User: The target is a glutaredoxin domain-containing protein from Alcaligenaceae, and the starting design is a 77-residue minibinder.

Target: MHIALYTTAACDECAKTKAALVARGIRFTERSVAEHQRALVAKGFDGPPVIAFSVESELVTWQGYRQDLIDLLADLIEYGLLPRHGFRDLCDARDAVLTRFQAMQHIRGHQLDADEFFADHGKHPLYRGAVLLDWLGY

Starting design: GIRGEINDDVEFEAFIKDEDDDTVVLEVEFRTKSGERYFATYIQDKDGNVYIESIDSPSIEEYAEIARDLLEIALQR

Here is the predicted structure of the unmutated complex.
């Protein structure tokens, strides 16, 4: 898995984000925001830092120093994503990591409205399995 | 295919259409919530750099730039 971190000079949140990634042993490639500014603005990101990576053919991105998401990323790197086909072990599923797209797929598979989930829990790039399972009523 | 989100309204999916020792050709579909679809063609060179070959509408030009950056990340080894 290849992780990109977009930064600028003199950026306190970039330094916090680098430190958090290093503390978790997460390798990354640093990219300059200046060379990618149009793309980041068009995506709706206000500024650095920006993290981007691909997992199981899904691109995941977020902006800002997000220790909560970096912790989920560390677990995702070590254990992988929640398997796409059901919940064979609820204890394992509760500790697993999901992308927003995976969460939507599970919600739609239960014939429920994903916008209600996002209203209750926010629209995040990653979720802990417990959040989704509790919302679904497991 | 490789999928991603541009913003709340626009997502994309990339498909490898052709591949040889030196290049990969990708066809990328952009989809809006209203059901509009747009297409672009990308080329990855042997160094892993991704370039926009063509887009079918100027309305997606900035979305195509975002997708280019993200696809470089997804296609690295």
């Amino acid at each position: 898995m290849h992780i990109a971190l977009y930064t600028t000079a003199a950026c306190d949140e970039c330094a916090k984000t680098k430190a958090a990634l290093v503390a978790r042993g997460i390798r990354f490639t640093e990219r300059s925001v200046a060379e990618h500014q149009r793309a980041l603005v068009a995506k709706g990101f206000d500024g650095p830092p920006v993290i981007a990576f691909s997992v199981e053919s899904e691109l995941v991105t977020w902006q800002g120093y997000r220790q909560d998401l970096i912790d989920l990323l560390a677990d995702l790197i070590e254990y992988g994503l929640l398997p796409r086909h059901g919940f064979r072990d609820l204890c394992d599923a509760r500790d697993a990591v999901l992308t927003r797209f995976q969460a939507m797929q599970h919600i739609r598979g239960h014939q429920l409205d994903a916008d209600e989930f996002f209203a209750d829990h926010g629209k995040h790039p990653l979720y802990r399995g417990a959040v989704l399972l509790d919302w679904l009523g497991y | 295919g490789i999928r991603g989100e541009i913003n709340d309204d626009v997502e994309f999916e990339a498909f490898i259409k052709d591949e040889d020792d030196d290049t990969v050709v990708l066809e990328v579909e952009f989809r809006t919530k209203s059901g509009e679809r747009y297409f672009a063609t990308y080329i990855q060179d042997k160094d892993g750099n991704v370039y926009i070959e063509s887009i079918d509408s100027p309305s997606i030009e900035e979305y195509a730039e975002i997708a280019r950056d993200l696809l470089e990340i997804a296609l690295q080894r």

How does the binder sit?

Expert: All the structures and binding outcomes here are computed predictions, not measurements. The binder's first strand pairs with a target strand, the backbone of binder Arg3 hydrogen-bonding to target Ser57 and Leu59. Binder Ile2, Phe12, Leu70 and Ala74 gather around that leucine, and binder Glu5 forms a salt bridge with target Arg100.

Along the binder's helix, Ile66 rests on a target helix, Asp69 meets target His36, and Ile73 lies against the target's sheet. This design is the running best until a step improves on it.

User: If we swap binder Ile6 to Leu and Arg68 to Gln, is the result a stronger or weaker binder?

Expert: Weaker, by prediction. Binder Ile6 makes a backbone hydrogen bond to target Lys43, which Leu6 only grazes. On the helix, Gln68 gives up the arginine's faint contact with target His36. Binder Glu65 gains a salt bridge to target Arg38, apparently too little to compensate. Isoleucine's branching near the backbone may suit the strand better.

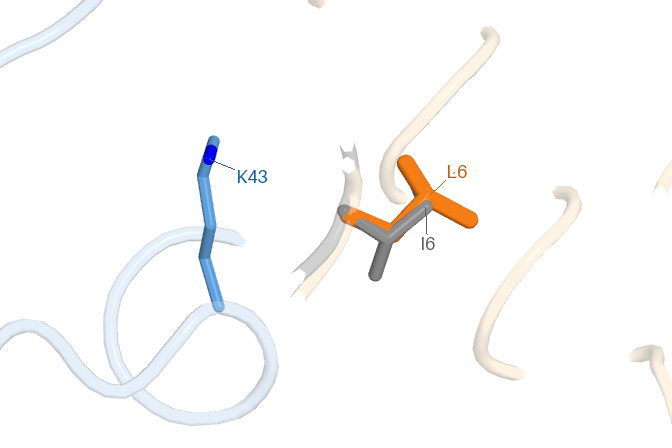
Ile6 to Leu beside target Lys43, with the old side chain gray, the new one orange and target residues blue. Dashes in these pictures mark polar contacts in a single prediction; the text goes by what most predictions agree on, which may be fewer bonds.

User: Were the binder to carry Glu65 to Leu and Gln76 to Asn, how would it fare against the running best?

Expert: It is predicted to fare worse. Binder position 65 stays marginal, brushing target Arg38 instead of Ala39. Near the binder's tail, Asn76 still packs and hydrogen-bonds with target His2, now through the histidine's backbone, and adds a bond to target Arg31. However, binder Asp69 loses its hydrogen bond to target His36 while gaining contact with target Ala39, possibly a poor trade.

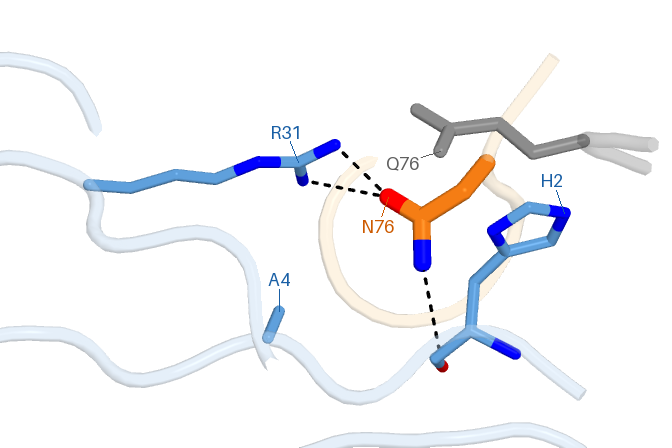
Gln76 to Asn, with target His2, Ala4 and Arg31.

User: Say we engineer in Asp8 to Tyr and Ile73 to Leu. Gain, loss, or no real change?

Expert: A large predicted loss, with no reliable placement of the binder. Binder Asp8, in a loop, has a salt bridge with target Lys123 that tyrosine cannot make. Binder Ile73 fits against target His2, Ala4, Arg31, Ala52 and Phe53, where leucine would present a different shape. Either swap could be responsible.

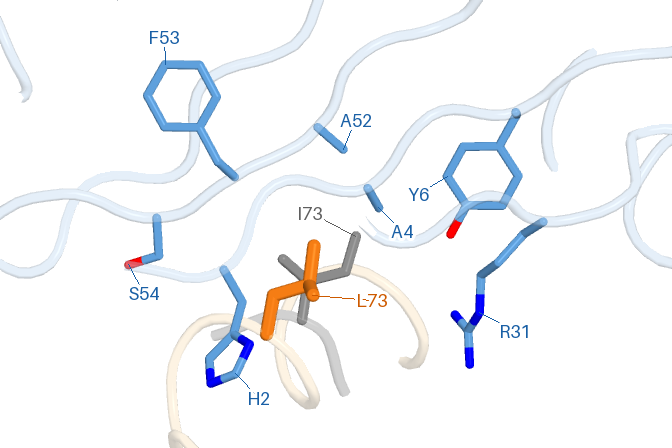
Ile73 to Leu, with target residues including Ala4, Ala52 and Phe53.

User: Does a variant with Ile66 to Phe and Leu70 to Pro hold the target as well as before?

Expert: No, its modelled hold is far poorer and its position uncertain. In the running best, binder Ile66 nestles against target Ala39, Ala42 and Lys43, and binder Leu70 against target Leu59. Phenylalanine may crowd the first site, while proline, lacking a backbone amide hydrogen, probably disrupts the binder's helix.

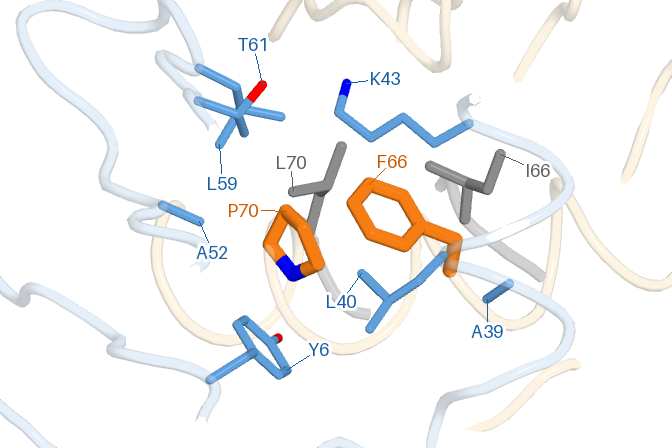
Ile66 to Phe and Leu70 to Pro, with target residues including Ala39, Lys43 and Leu59.

User: With Arg68 to Ala and Glu72 to Arg, would you call the binder stronger or weaker?

Expert: Weaker in the prediction. Binder Ala68 loses only a glancing contact with target His36. The charge reversal further along the helix seems more important: binder Glu72 forms a salt bridge with target Arg31, whereas Arg72 puts another positive charge beside it.

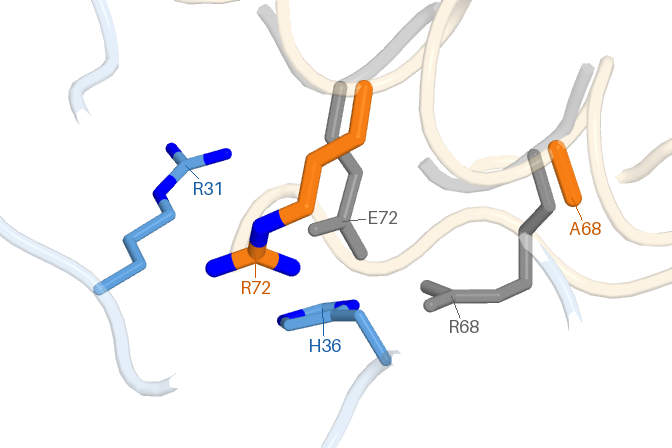
Glu72 to Arg and Arg68 to Ala, with target Arg31 and His36.

User: How would Ile2 to Leu and Ala74 to His fare relative to the running best?

Expert: Worse, as modelled. Binder Leu2 keeps target Leu59 and adds Ser57. Where binder Ala74 meets only target Leu59, histidine also reaches target Ala52, Phe53 and Thr61 and hydrogen-bonds to the backbone of target Val60.

The binder shifts, however. Its Glu65 and Asp69 gain salt bridges to target Arg38, but its Arg68 also nears that positive charge. Binder Ile6 loses its bond to target Lys43, and binder Arg3 and Ile66 lose their packing against target Glu58 and Ala39, respectively. The bulkier histidine may be levering the binder out of place.

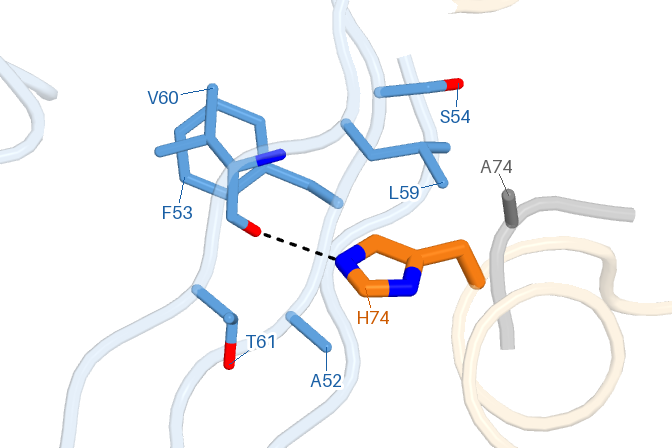
Ala74 to His, with the old binder laid onto the new pose, near target Ala52, Phe53, Leu59, Val60 and Thr61.

User: Suppose the step is Ile6 to Tyr with Ile73 to Phe. Does binding gain, lose or stay level?

Expert: It is predicted to lose heavily, and no dependable bound arrangement emerges. Large rings replace binder Ile6, whose backbone bonds to target Lys43, and binder Ile73, already closely surrounded by the target's sheet. Crowding is plausible, though neither swap is tested alone.

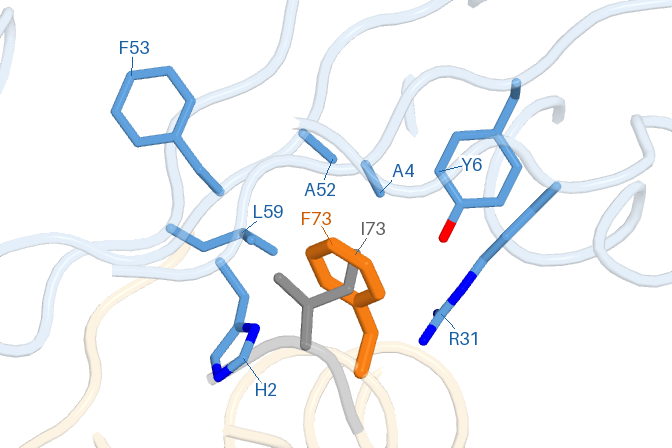
Ile73 to Phe, with target residues including Ala4, Tyr6, Ala52 and Phe53.

User: With Glu5 to Gln and Glu72 to Phe, does the binder hold on as well?

Expert: No, it is expected to hold far less well, and it cannot be placed with confidence. Binder Glu5 and Glu72 pair with target Arg100 and Arg31, respectively. Neither replacement is charged, so the strand and helix presumably lose electrostatic support together.

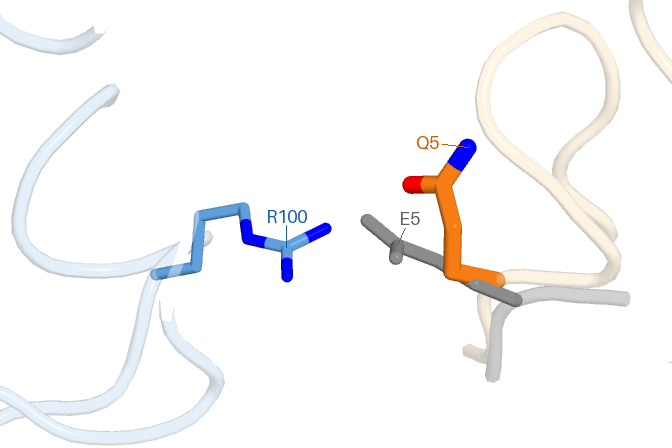
Glu5 to Gln, with target Arg100.

User: If Arg3 to His and Glu5 to Asp are made, is the binder stronger or weaker?

Expert: Predicted to be weaker. Binder His3 keeps the backbone pairing and the contact with target Phe101, but loses arginine's packing and salt bridge with target Glu58. Binder Asp5 retains both the backbone bond to target Lys43 and the salt bridge with target Arg100. That points toward position 3, although the shorter acid may also matter.

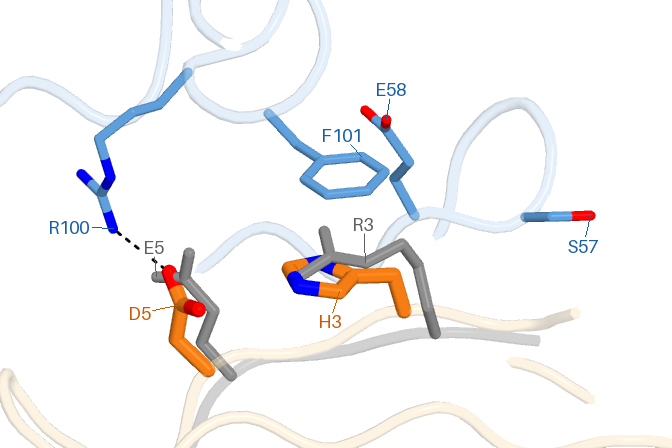
Arg3 to His and Glu5 to Asp, with target Ser57, Glu58, Arg100 and Phe101.

User: Were it to carry Thr23 to Arg and Ile73 to Val, how would the binder compare?

Expert: Better, by prediction, so both swaps carry forward into the new running best. Binder position 23, on the third strand, has no lasting target contact either way. Binder Val73 keeps target Ala4 and Ala52 but gives up target His2, Arg31 and Phe53. Those contacts alone don't explain the gain. Valine keeps isoleucine's branching with less bulk, perhaps letting the helix settle more comfortably, but binder Arg23 could contribute indirectly.

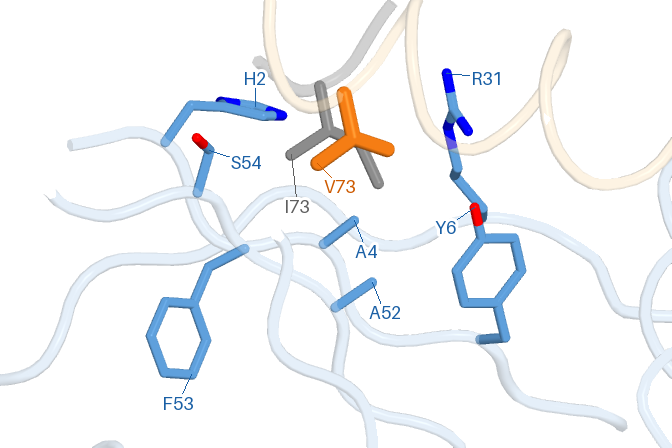
Ile73 to Val, with target residues including His2, Ala4, Arg31, Ala52 and Phe53.

User: Say we add Glu5 to Arg and Ala74 to Leu to that design. Gain, loss, or no real change?

Expert: A large computed loss, leaving the binder's location unclear. Arginine would put a positive charge where binder Glu5 pairs with target Arg100. Leucine adds bulk where binder Ala74 meets target Leu59, and may crowd that spot, as histidine seems to.

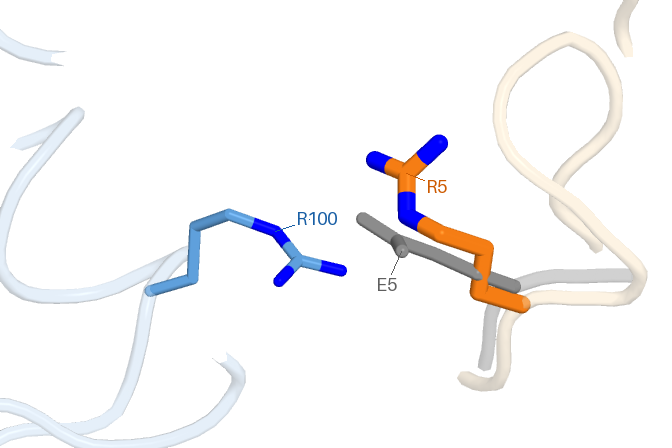
Glu5 to Arg beside target Arg100, with the variant laid onto the earlier design's pose.

User: Does the variant with Arg3 to Lys and Asp8 to Leu keep its grip?

Expert: No, its predicted grip is much poorer, with no trustworthy complex to inspect. Binder Arg3 lies against target Glu58 and Phe101, and lysine keeps its charge but lacks its flat guanidinium group. Binder Asp8 now only skims target Lys123, yet leucine could be unfavorable in that polar loop.

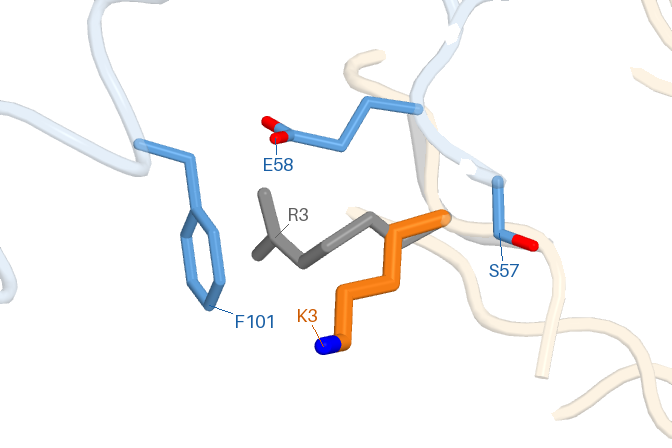
Arg3 to Lys, with target Ser57, Glu58 and Phe101.

User: Would Ile2 to Leu with Glu5 to Leu make a stronger or weaker binder?

Expert: Far weaker in the prediction, which settles on no clear placement. Binder Ile2 touches target Leu59, a contact leucine preserves in the earlier step with that swap. Suspicion therefore falls more on binder Leu5, which cannot form the salt bridge to target Arg100.

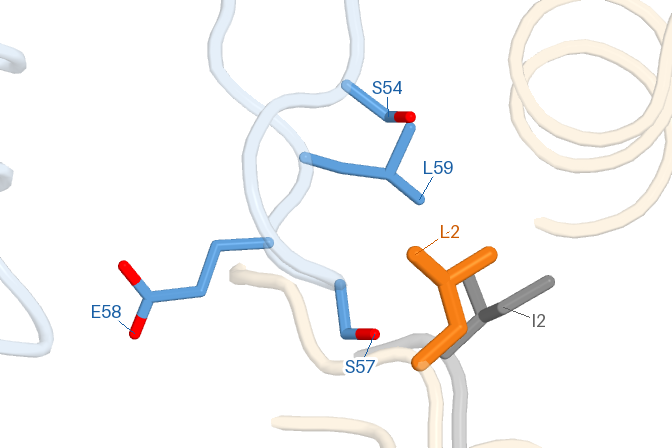
Ile2 to Leu, with target Ser54, Ser57, Glu58 and Leu59.

User: How would a binder carrying Asp8 to Ala and Ile66 to Gln fare?

Expert: Much worse, as computed, and how it would dock is unresolved. Binder Ile66 covers target Ala39, Ala42 and Lys43, whose methyl groups and hydrocarbon stem probably suit polar glutamine poorly. Binder Ala8 also removes the loop's acid near target Lys123, so the blame cannot be assigned.

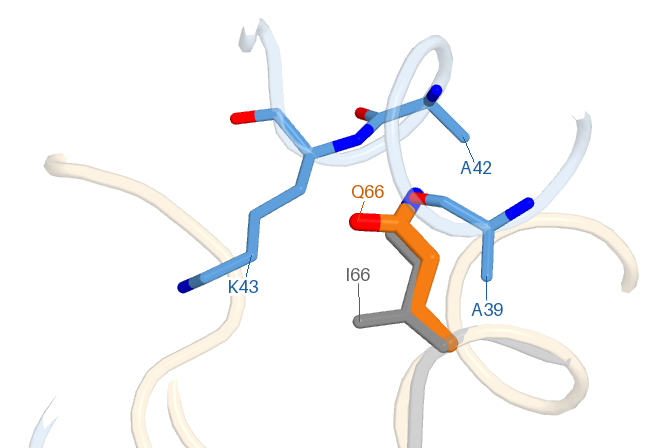
Ile66 to Gln near target Ala39, Ala42 and Lys43, with the variant laid onto the earlier design's pose.

User: Say we introduce Glu65 to Ala and Glu72 to Ala. Is that a gain, a loss or neither?

Expert: A predicted loss. Neither alanine keeps a steady hold on the target, so binder position 65 loses its light touch on target Arg38 and Ala39, and position 72 its salt bridge with target Arg31. Between them, binder Asp69 loses the hydrogen bonds it makes to target Tyr6 and His36 in the running best, along with its packing against that histidine. The glutamates may help position this stretch of helix.

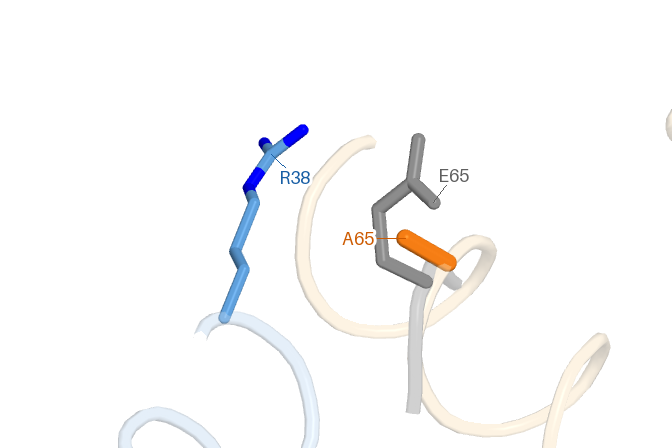
Glu65 to Ala, with target Arg38.

User: With Glu61 to Ser and Glu65 to Lys, does it hold on as well as the running best?

Expert: No, it is predicted to hold less well. Binder position 61 has no stable target contact before or after, and Lys65 loses the slight contact with target Arg38 and Ala39. Binder Gln76 gains a hydrogen bond to target Arg31, but binder Asp69 again lets go of target Tyr6 and His36. A more positive helix may sit poorly near target Arg38.

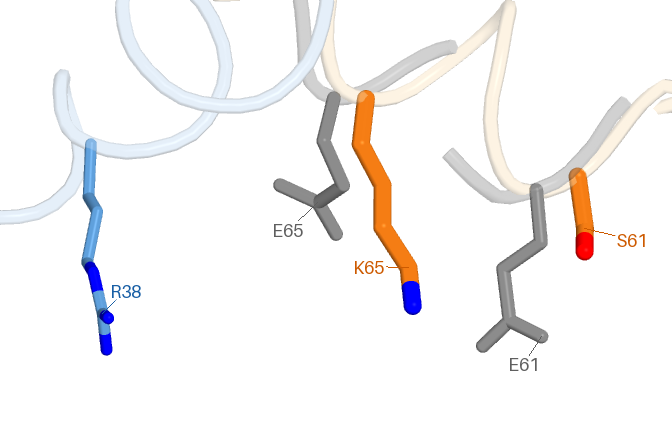
Glu65 to Lys and Glu61 to Ser, with target Arg38.

User: If we make Asn7 to Glu and Asp8 to Arg, is binding stronger or weaker?

Expert: Much weaker by prediction, without a credible docked structure. Binder Asn7 and Asp8 only brush target Lys43 and Lys123, respectively, so their contacts hardly explain so large a drop. Repulsion between binder Arg8 and target Lys123 is possible, as is a disturbed binder loop.

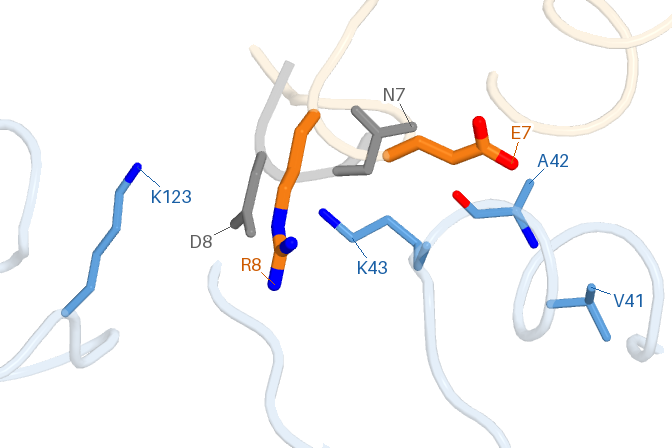
Asn7 to Glu and Asp8 to Arg, with target Val41, Ala42, Lys43 and Lys123.

User: Were the binder given Gly1 to Met and Gln76 to Thr, how would it do?

Expert: Worse, according to the prediction. Binder Met1 makes a backbone hydrogen bond to target Ser57, which glycine scarcely reaches, and binder Thr76 rests against target His2 as glutamine does. These contacts don't account for the decline.

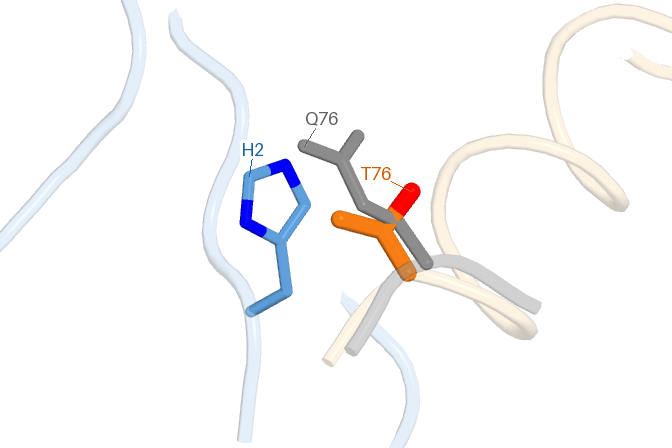
Gln76 to Thr, with target His2.

User: Say we engineer in Gly1 to Pro and Asp69 to Met. Gain, loss, or no real change?

Expert: A large predicted gain, and both swaps are kept. Binder Pro1, like glycine, only grazes target Ser57. Binder Asp69 hydrogen-bonds to target Tyr6 and His36 and forms a salt bridge with target Arg31, whereas Met69 packs against target Tyr6, His36, Ala39 and Leu40. That largely nonpolar patch plausibly prefers a flexible hydrophobic chain to a charge that must shed water, though methionine's share is not isolated.

Binder Glu65, Leu70 and Val73 also gain packing against target Ala39, Lys43 and Phe53, respectively, and binder Lys33 no longer sits near the like charge of target Lys123. The gain comes despite losing binder Ile6's bond to target Lys43 and binder Glu72's salt bridge with target Arg31.

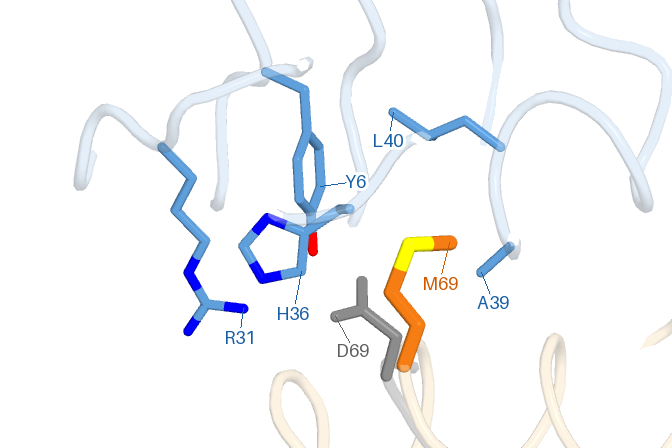
Asp69 to Met, with target Tyr6, Arg31, His36, Ala39 and Leu40.

User: Which design is best overall?

Expert: The one carrying Gly1 to Pro, Thr23 to Arg, Asp69 to Met and Ile73 to Val. It is predicted to bind far better than the start, with a confidently modelled interface.

Final design: PIRGEINDDVEFEAFIKDEDDDRVVLEVEFRTKSGERYFATYIQDKDGNVYIESIDSPSIEEYAEIARMLLEVALQR

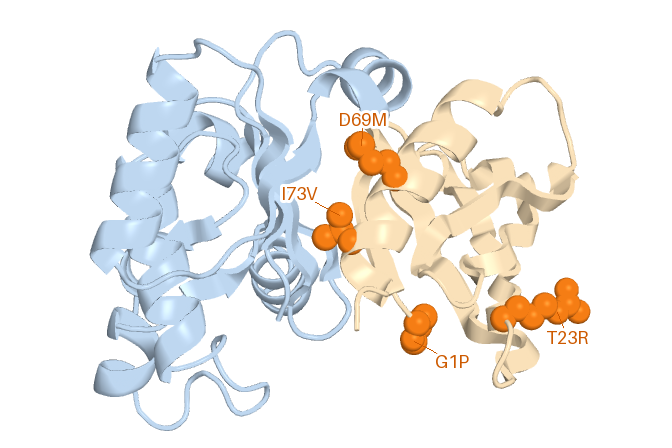
The whole final complex, with the target pale blue, the binder pale orange and side chains that differ from the start as orange spheres.

User: What does this target want from a binder?

Expert: The predictions favor a paired strand beside a hydrophobic helix face, edged with acids. Since the swaps come in pairs, each position's preference is an inference.

On the binder's strand, they favor Arg3, pairing through its backbone and lying against target Phe101, and an acid at position 5 for target Arg100. Asp8 is worth keeping near target Lys123, since every variant replacing it fares far worse.

On the binder's helix, they favor Ile66 against target Ala39, Ala42 and Lys43, Met69 in the patch around target Tyr6 and Leu40, and compact, branched Val73 over target Ala4 and Ala52. Binder Leu70 and small Ala74 join Ile2 and Phe12 around target Leu59, while binder Glu61 and Glu65 suit target Arg38.

They argue against proline within the helix, extra bulk at binder positions 73 and 74, an aromatic or polar residue at 66, and positive charges facing the target's arginines. Added contacts alone are a poor guide, and matching each side chain's size and polarity to its patch appears to matter more.